Notebook: a 65-residue, two-helix minibinder against a VanZ family protein from Chlorobiales

The target is a VanZ family protein from Chlorobiales, possibly one domain of it. The surface that the binder covers is largely greasy, built from helices and the loops beside them, with a few charged and polar residues near its edges. Both the structures and the rankings below come from computation; nothing here has been measured. Each candidate is compared with the template, the best design so far, and replaces it only if it ranks higher.

Target sequence: MSKKFWINQFPAILAALTIFVLSSIHGDSFPKVESMFAMDKLVHSVMYAGFTFVINHAFYHQNRYSYLKQNWIICSMLAAILFGISDETHQFFVPHRSCDVMDLNADLLGIFFATFVFWRFPTKKI

Starting design, the first template: DEELLFKFQFNQIKTLIKVLKVHKKLEKVKGKDKKKEKKHPKELQFLKILAAFQQLFIVGFYINN

Predicted structure:
């Protein structure tokens, strides 16, 4: 595998794996305090913002699929949104987890914010 | 500095492995050890927050380079 893959593409895979692993932890494995609700929503937004940002970087700077490069905004947002929906659906099957519309809202806020930041300040290829 | 990005990615992978290990330990001690039943959930919360910061470090690398 090329060095450019590990720098420009792999962070998106790692972000997806990170979200999936955290979502697979049983719902009763975390501290049961009311103040954790706001922290959990913040973490959702941050993780999806980071995920979407590195997806934008990956699609914007690859040359193998011209459609992804030419339409990087919509392709990156669709990829992150579809992953978020599938991740929330997956959590329905995780013990003591439920599908929560507030989690999806937090995901969407992160996705839109990261895409706006990337559009305004696009990264350089490394 | 490409080495810095590899360090951030490696640290995040280590954090994921630790999450899985702590979760497995918690599942083994549920209903058996009250002290560890309270310790491991706090560890998992810390690791979740750490993973979020590690994601921000990776994004920050691209913004500054």
């Amino acid at each position: 595998m090329s060095k450019k893959f590990w720098i420009n593409q792999f962070p998106a895979i790692l972000a997806a794996l990170t979200i999936f692993v955290l979502s697979s932890i049983h719902g009763d494995s975390f501290p049961k305090v009311e103040s954790m609700f706001a922290m959990d929503k913040l973490v959702h937004s941050v993780m999806y913002a980071g995920f979407t940002f590195v997806i934008n970087h990956a699609f914007y700077h690859q040359n193998r699929y011209s459609y992804l490069k030419q339409n990087w905004i919509i392709c990156s947002m669709l990829a992150a949104i579809l992953f978020g929906i599938s991740d929330e659906t997956h959590q329905f099957f995780v013990p003591h987890r439920s599908c929560d519309v507030m989690d999806l809202n937090a995901d969407l806020l992160g996705i839109f914010f990261a895409t706006f930041v990337f559009w305004r300040f696009p990264t350089k290829k490394i | 500095d490409e080495e810095l990005l590899f360090k951030f990615q490696f640290n995040q992978i280590k954090t994921l492995i630790k999450v899985l290990k702590v979760h497995k330990k918690l599942e083994k001690v549920k209903g058996k050890d009250k002290k560890k039943e309270k310790k491991h959930p706090k560890e998992l919360q810390f690791l979740k927050i750490l993973a979020a910061f590690q994601q921000l470090f990776i994004v920050g690398f691209y913004i500054n380079n």

On the target, the covered surface runs along the helix residues K3, W6, I7, F10, P11, L14, L17, T18, V21 and L22, into the loop I25 to P31, and across M36, M39, D40, V43, V46, M47, G50, F53, V54 and H57, with T123 and I126 at the far end. In the starting design, binder helix 1 lays L5, F6, L16, V19 and L20 along the first stretch, while helix 2 covers much of the rest. Y62 reaches the most target residues. Charged pairs sit around this core: binder E2 with target K3, K30 with D28, and K48 with D40.

The first candidate carries E2M + E27Y, both in helix 1. It ranks lower, so the template stays. E2 forms a salt bridge with target K3 and touches I7; M2 keeps I7 and adds I126 but cannot pair with the lysine. E27 hydrogen-bonds to H26 with its negative charge near D28, and Y27 keeps that bond and also packs against H26. Losing the charge pair at K3 is a likely cost, though the two substitutions are not separated.

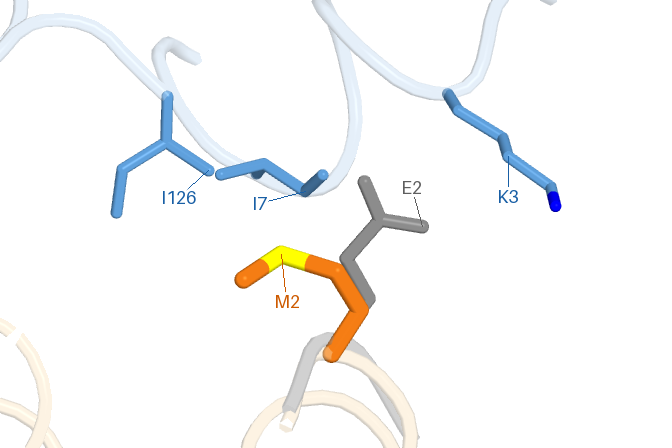
Binder E2M beside target K3, I7 and I126, with the old side chain gray, the new one orange and the target's residues blue. Only one of the repeated predictions is pictured each time, with dashes for its possible hydrogen bonds; the discussion ignores those that don't recur across predictions.

The next candidate combines L5F + L20A in helix 1 with Q55K + L56M in helix 2. It ranks far lower, and the template is kept. Before the change, L5 touches I7, L20 touches V21, L56 touches V46, and Q55 hydrogen-bonds to the backbone of G50. The model does not place this variant reliably, so its new contacts cannot be read. L20A removes greasy bulk and Q55K brings a charge to a mostly nonpolar area; either may contribute, but no single change can be blamed.

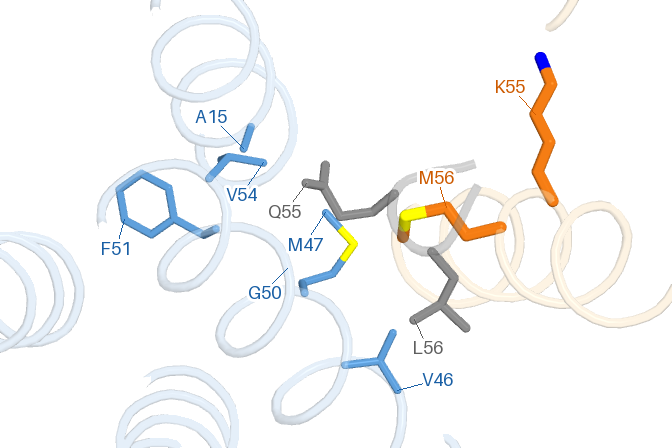
Binder Q55K and L56M, laid onto the earlier design's pose, near target A15, V46, M47, G50, F51 and V54.

A single substitution follows, K38E in helix 2. It ranks about level with the template, which is retained. Neither the lysine nor the glutamate holds a steady contact with the target, so even a full reversal of charge probably has little to act on here.

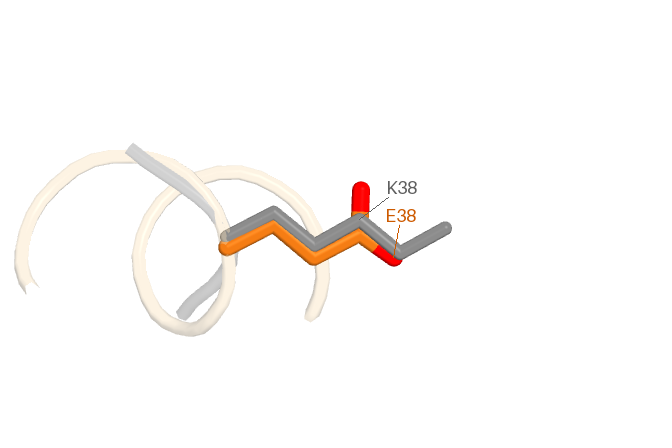
Binder K38E, with no target residue close enough to be drawn.

Four helix 2 substitutions come together next: L44H + A52W + V59W + Y62I. This candidate is predicted to destabilize the complex by a large margin, and the template does not change. H44 gives up L44's contacts with S29 and F30 for one with I25. W52 presses on V43, V46 and M47, where A52 makes only marginal contact, and W59 reaches V46, M47, G50 and V54. I62 keeps P11 and H57 but loses the hydrogen bond to the backbone of I7 and the contacts with T123 and I126. Added bulk does not make up for the whole set of changes; losing the tyrosine's polar group is one plausible cost among several.

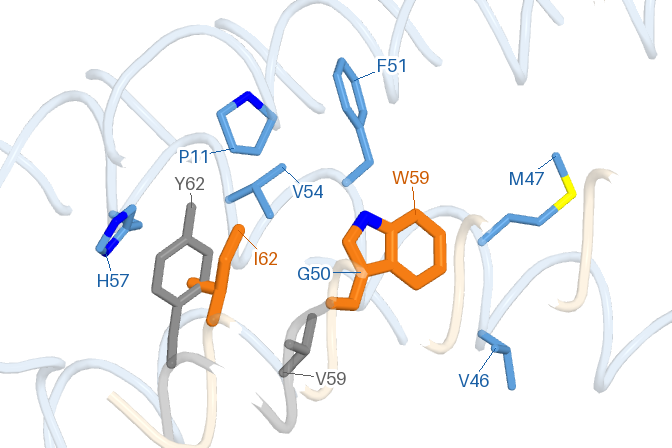
Binder Y62I and V59W near target P11, V46, M47, G50, F51, V54 and H57.

E27R in helix 1 is paired with I49V in helix 2. The pair leaves the ranking about the same, and neither is carried forward. R27 still touches H26 but no longer hydrogen-bonds to it, while its positive charge removes the like-charge proximity to D28. V49 keeps the contact with M39 that I49 makes. The small loss and small relief at position 27 may roughly cancel.

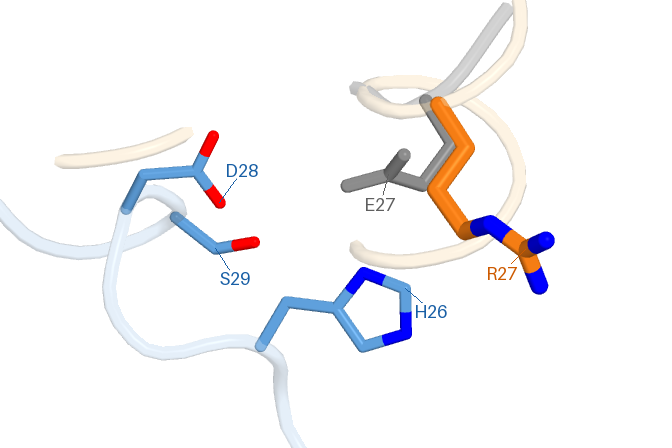
Binder E27R near target H26, D28 and S29.

The following candidate joins E2D + F6V + L16A in helix 1 to Y62K in helix 2. It ranks far lower, leaving the template in place. The residues replaced do much of the work: E2 pairs with K3, F6 covers K3, W6 and I7, L16 covers L17, T18 and V21, and Y62 spans P11 to I126. No trustworthy pose is available for the variant. Three of the four changes shrink a side chain and the fourth swaps an aromatic ring for a charge, so a weakened greasy core is a reasonable inference for the group as a whole.

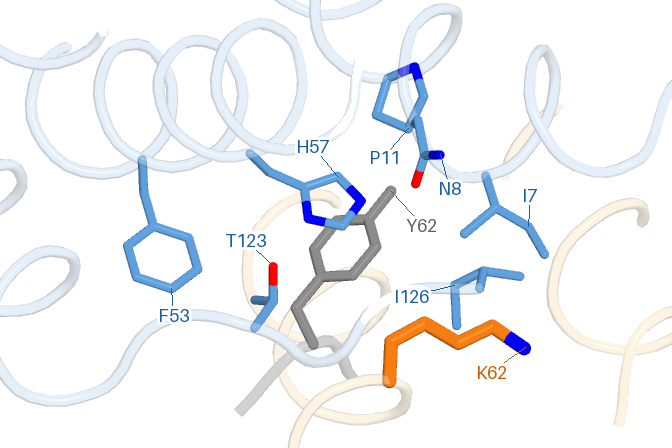
Binder Y62K near target I7, N8, P11, F53, H57, T123 and I126.

Q55F in helix 2 is tried with N65D in the C-terminal loop. This candidate ranks lower, and the template remains. F55 trades Q55's hydrogen bond to the backbone of G50 for packing on L14, A15, G50 and V54. D65, like N65, only grazes K124 and I126. Nearby, I13 loses L14 and Y62 loses V54, so the bulky ring may displace neighbors as it gains contacts of its own.

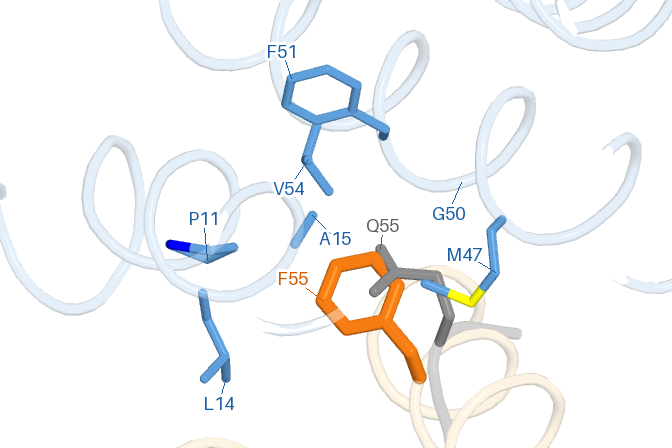
Binder Q55F near target P11, L14, A15, M47, G50, F51 and V54.

E2Q, in helix 1, is tested alone. The ranking stays about the same, and E2 is kept. Q2 replaces the salt bridge to K3 with a hydrogen bond and still touches I7. A polar side chain that can bond to the lysine appears to be enough here, with or without a charge.

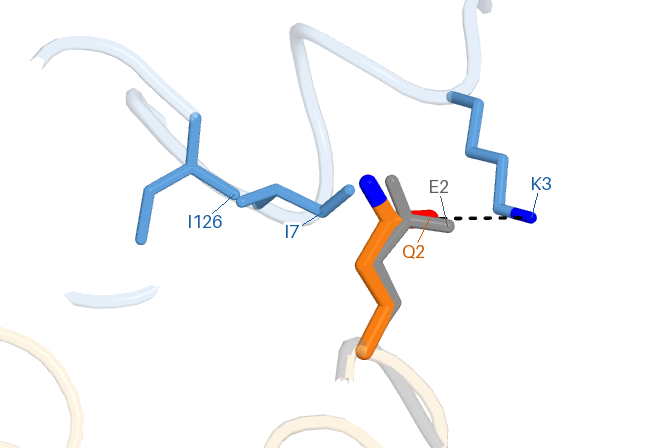
Binder E2Q near target K3, I7 and I126.

A52S, in the middle of helix 2, is also tested alone. It ranks higher and becomes the new template. A52 is only marginally in touch with V43, V46 and M47; S52 settles against M47. Elsewhere Q12 gains a hydrogen bond to T18, I58 reaches P11 and N65 reaches I126. The serine is small enough to fit without crowding, but its own contact is modest, and the contacts do not show why these distant gains appear.

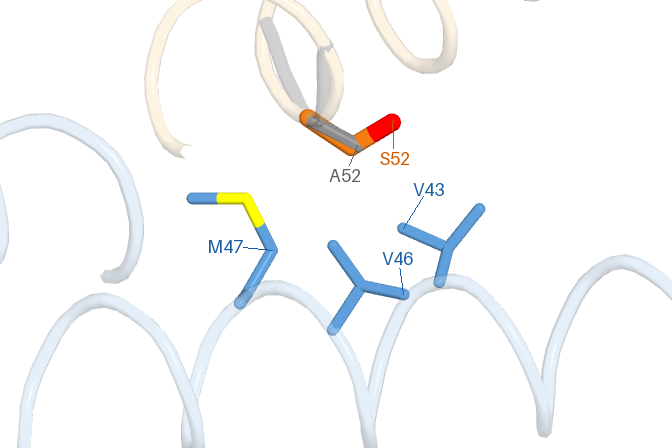
Binder A52S near target V43, V46 and M47.

L26Q lies near the end of helix 1, beside the target's loop. On its own it ranks lower, and the template is unchanged. Both L26 and Q26 touch S29. Around them, P41 loses S29, N65 loses I126, and K48 comes near the like charge of R97. The contact at position 26 does not explain the drop; the loss of a greasy side chain is a possible reason.

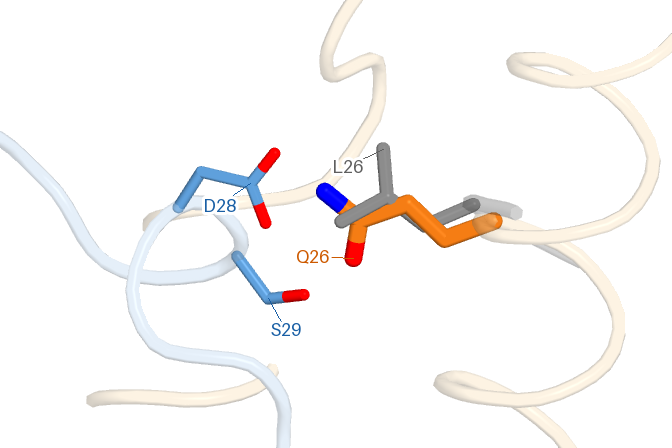
Binder L26Q near target D28 and S29.

L26K changes the same position. It too ranks lower, and L26 is retained. K26 still touches S29, yet H23 loses its hydrogen bond to the backbone of H26. The lysine does bring a positive charge near D28, but this earns no predicted benefit. With glutamine and lysine both ranking below leucine, a nonpolar side chain seems preferable here.

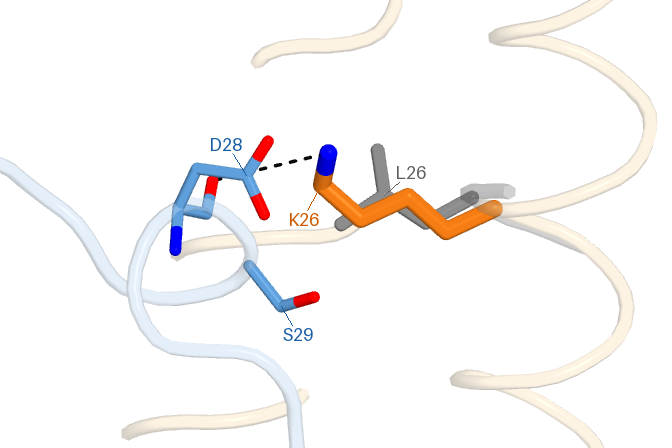
Binder L26K near target D28 and S29.

Next come F6L in helix 1, K30H in the loop between helices, and K48I + Y62H in helix 2. Together they are predicted to destabilize the complex strongly, so the template stands. L6 keeps W6 but loses I7. H30 has no steady partner where K30 pairs with D28, and I48 gives up both the salt bridge with D40 and the contact with V43. H62 keeps the hydrogen bond to the backbone of I7 but drops F53 and V54. Two lost charge pairs and a smaller ring plausibly add up, though their shares are unknown.

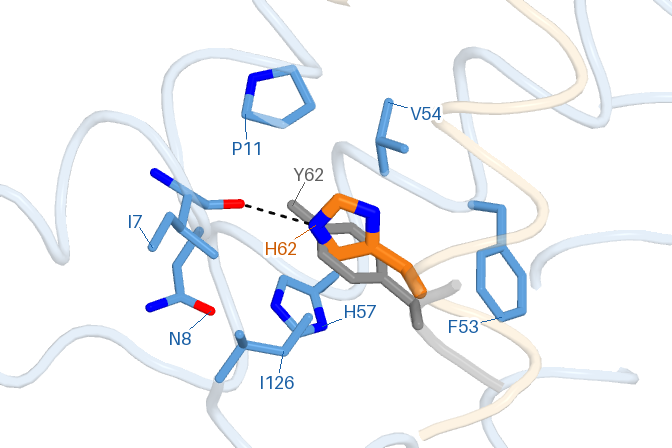
Binder Y62H near target I7, N8, P11, F53, V54, H57 and I126.

The next set is L16P + V19R + H23P in helix 1 and K48A in helix 2. It ranks far lower, and none of it is kept. The template's L16 and V19 cover L17 to I25, H23 hydrogen-bonds to S29 and to the backbone of H26, and K48 pairs with D40. The variant's pose is too uncertain to interpret. Proline tends to break helices, so two prolines in helix 1 are a likely problem, but the other changes could also matter.

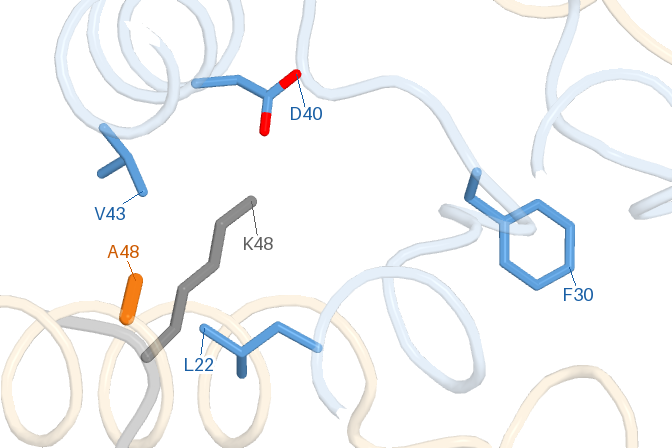
Binder K48A near target L22, F30, D40 and V43.

Q9Y in helix 1 is combined with P41K + K42F + I63L in helix 2. The candidate ranks higher and is the new template. Y9 keeps everything Q9 has: the hydrogen bond to the backbone of W6 and contacts with F10, P11 and L14. K41 adds a hydrogen bond to the backbone of D28 while still covering S29, F30 and P31. F42 packs on P31, which K42 hardly reaches, and L63 holds F53 as I63 does. More greasy and aromatic surface may help, but the credit belongs to the group.

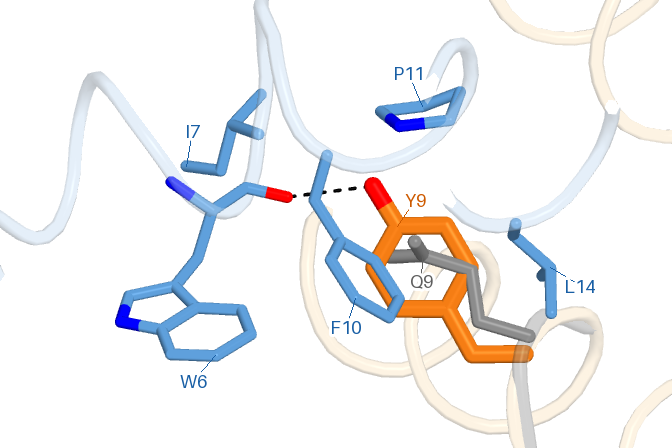
Binder Q9Y near target W6, I7, F10, P11 and L14.

I49Y, in helix 2, is a single substitution. It ranks about the same, so I49 stays. Y49 keeps M39 and gains V43 and a hydrogen bond to D40, but neighboring K48 loses its salt bridge with D40 and its contact with V43. The new contacts seem to be paid for by the old ones.

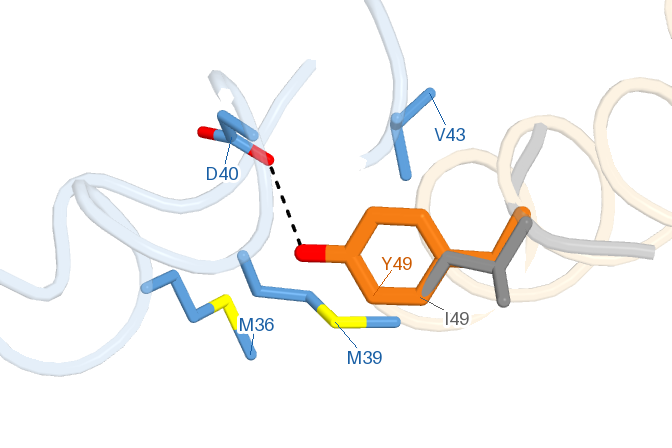
Binder I49Y near target M36, M39, D40 and V43.

Q45M + Q55L, both in helix 2, come together. The candidate ranks higher and becomes the template. M45 keeps P31 and M36 but gives up Q45's hydrogen bond to D40; L55 keeps A15 and loses M47. K41's hydrogen bond to the backbone of D28 and H23's to S29 also disappear, while L44 gains I25. Nonpolar side chains may simply suit these greasy surroundings better than glutamine, although the pair is not separated.

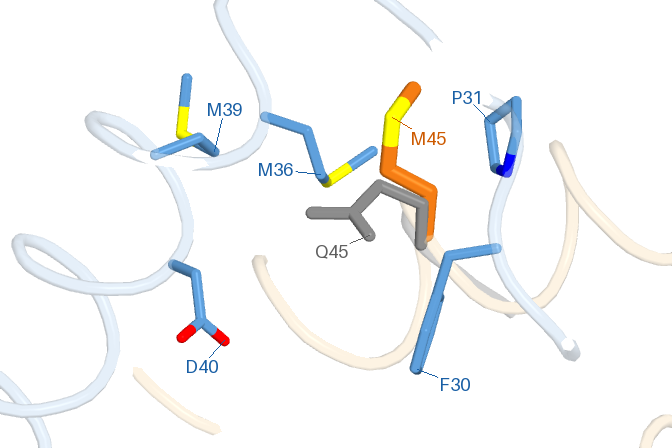
Binder Q45M near target F30, P31, M36, M39 and D40.

This last template is the best design overall, and it ranks far higher than the starting design. It carries A52S, Q9Y, P41K, K42F, I63L, Q45M and Q55L.

Final design: DEELLFKFYFNQIKTLIKVLKVHKKLEKVKGKDKKKEKKHKFELMFLKILASFQLLFIVGFYLNN

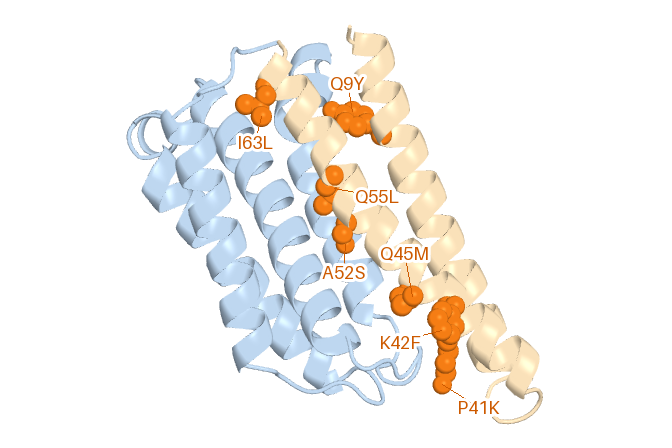
The whole final complex, with the target pale blue, the binder pale orange, and the side chains that differ from the start shown as orange spheres.

What the predictions favor is a greasy two-helix face with a few well-placed polar partners. In helix 1, L5, F6, L16, V19 and L20 cover the first target stretch, and candidates that shrink or replace them rank far lower, always alongside other changes. L26 is the clearest case, since glutamine and lysine each rank lower alone. Position 2 appears to want a polar partner for K3: glutamine matches glutamate, while methionine ranks lower in company with E27Y.

In helix 2, Y62 combines a broad aromatic contact with a hydrogen bond to the backbone of I7; isoleucine, lysine and histidine there all appear in candidates that rank far lower, though never alone. K48, paired with D40, is likewise lost only in poor combinations. Position 52 favors a small serine, and tryptophan there belongs to a failed group. Position 55 seems to accept leucine better than phenylalanine or lysine, again with companions in every case. Positions 38 and 49 are tolerant. The predictions advise against prolines within helix 1, charges buried against the greasy surface, and bulk that displaces neighboring contacts.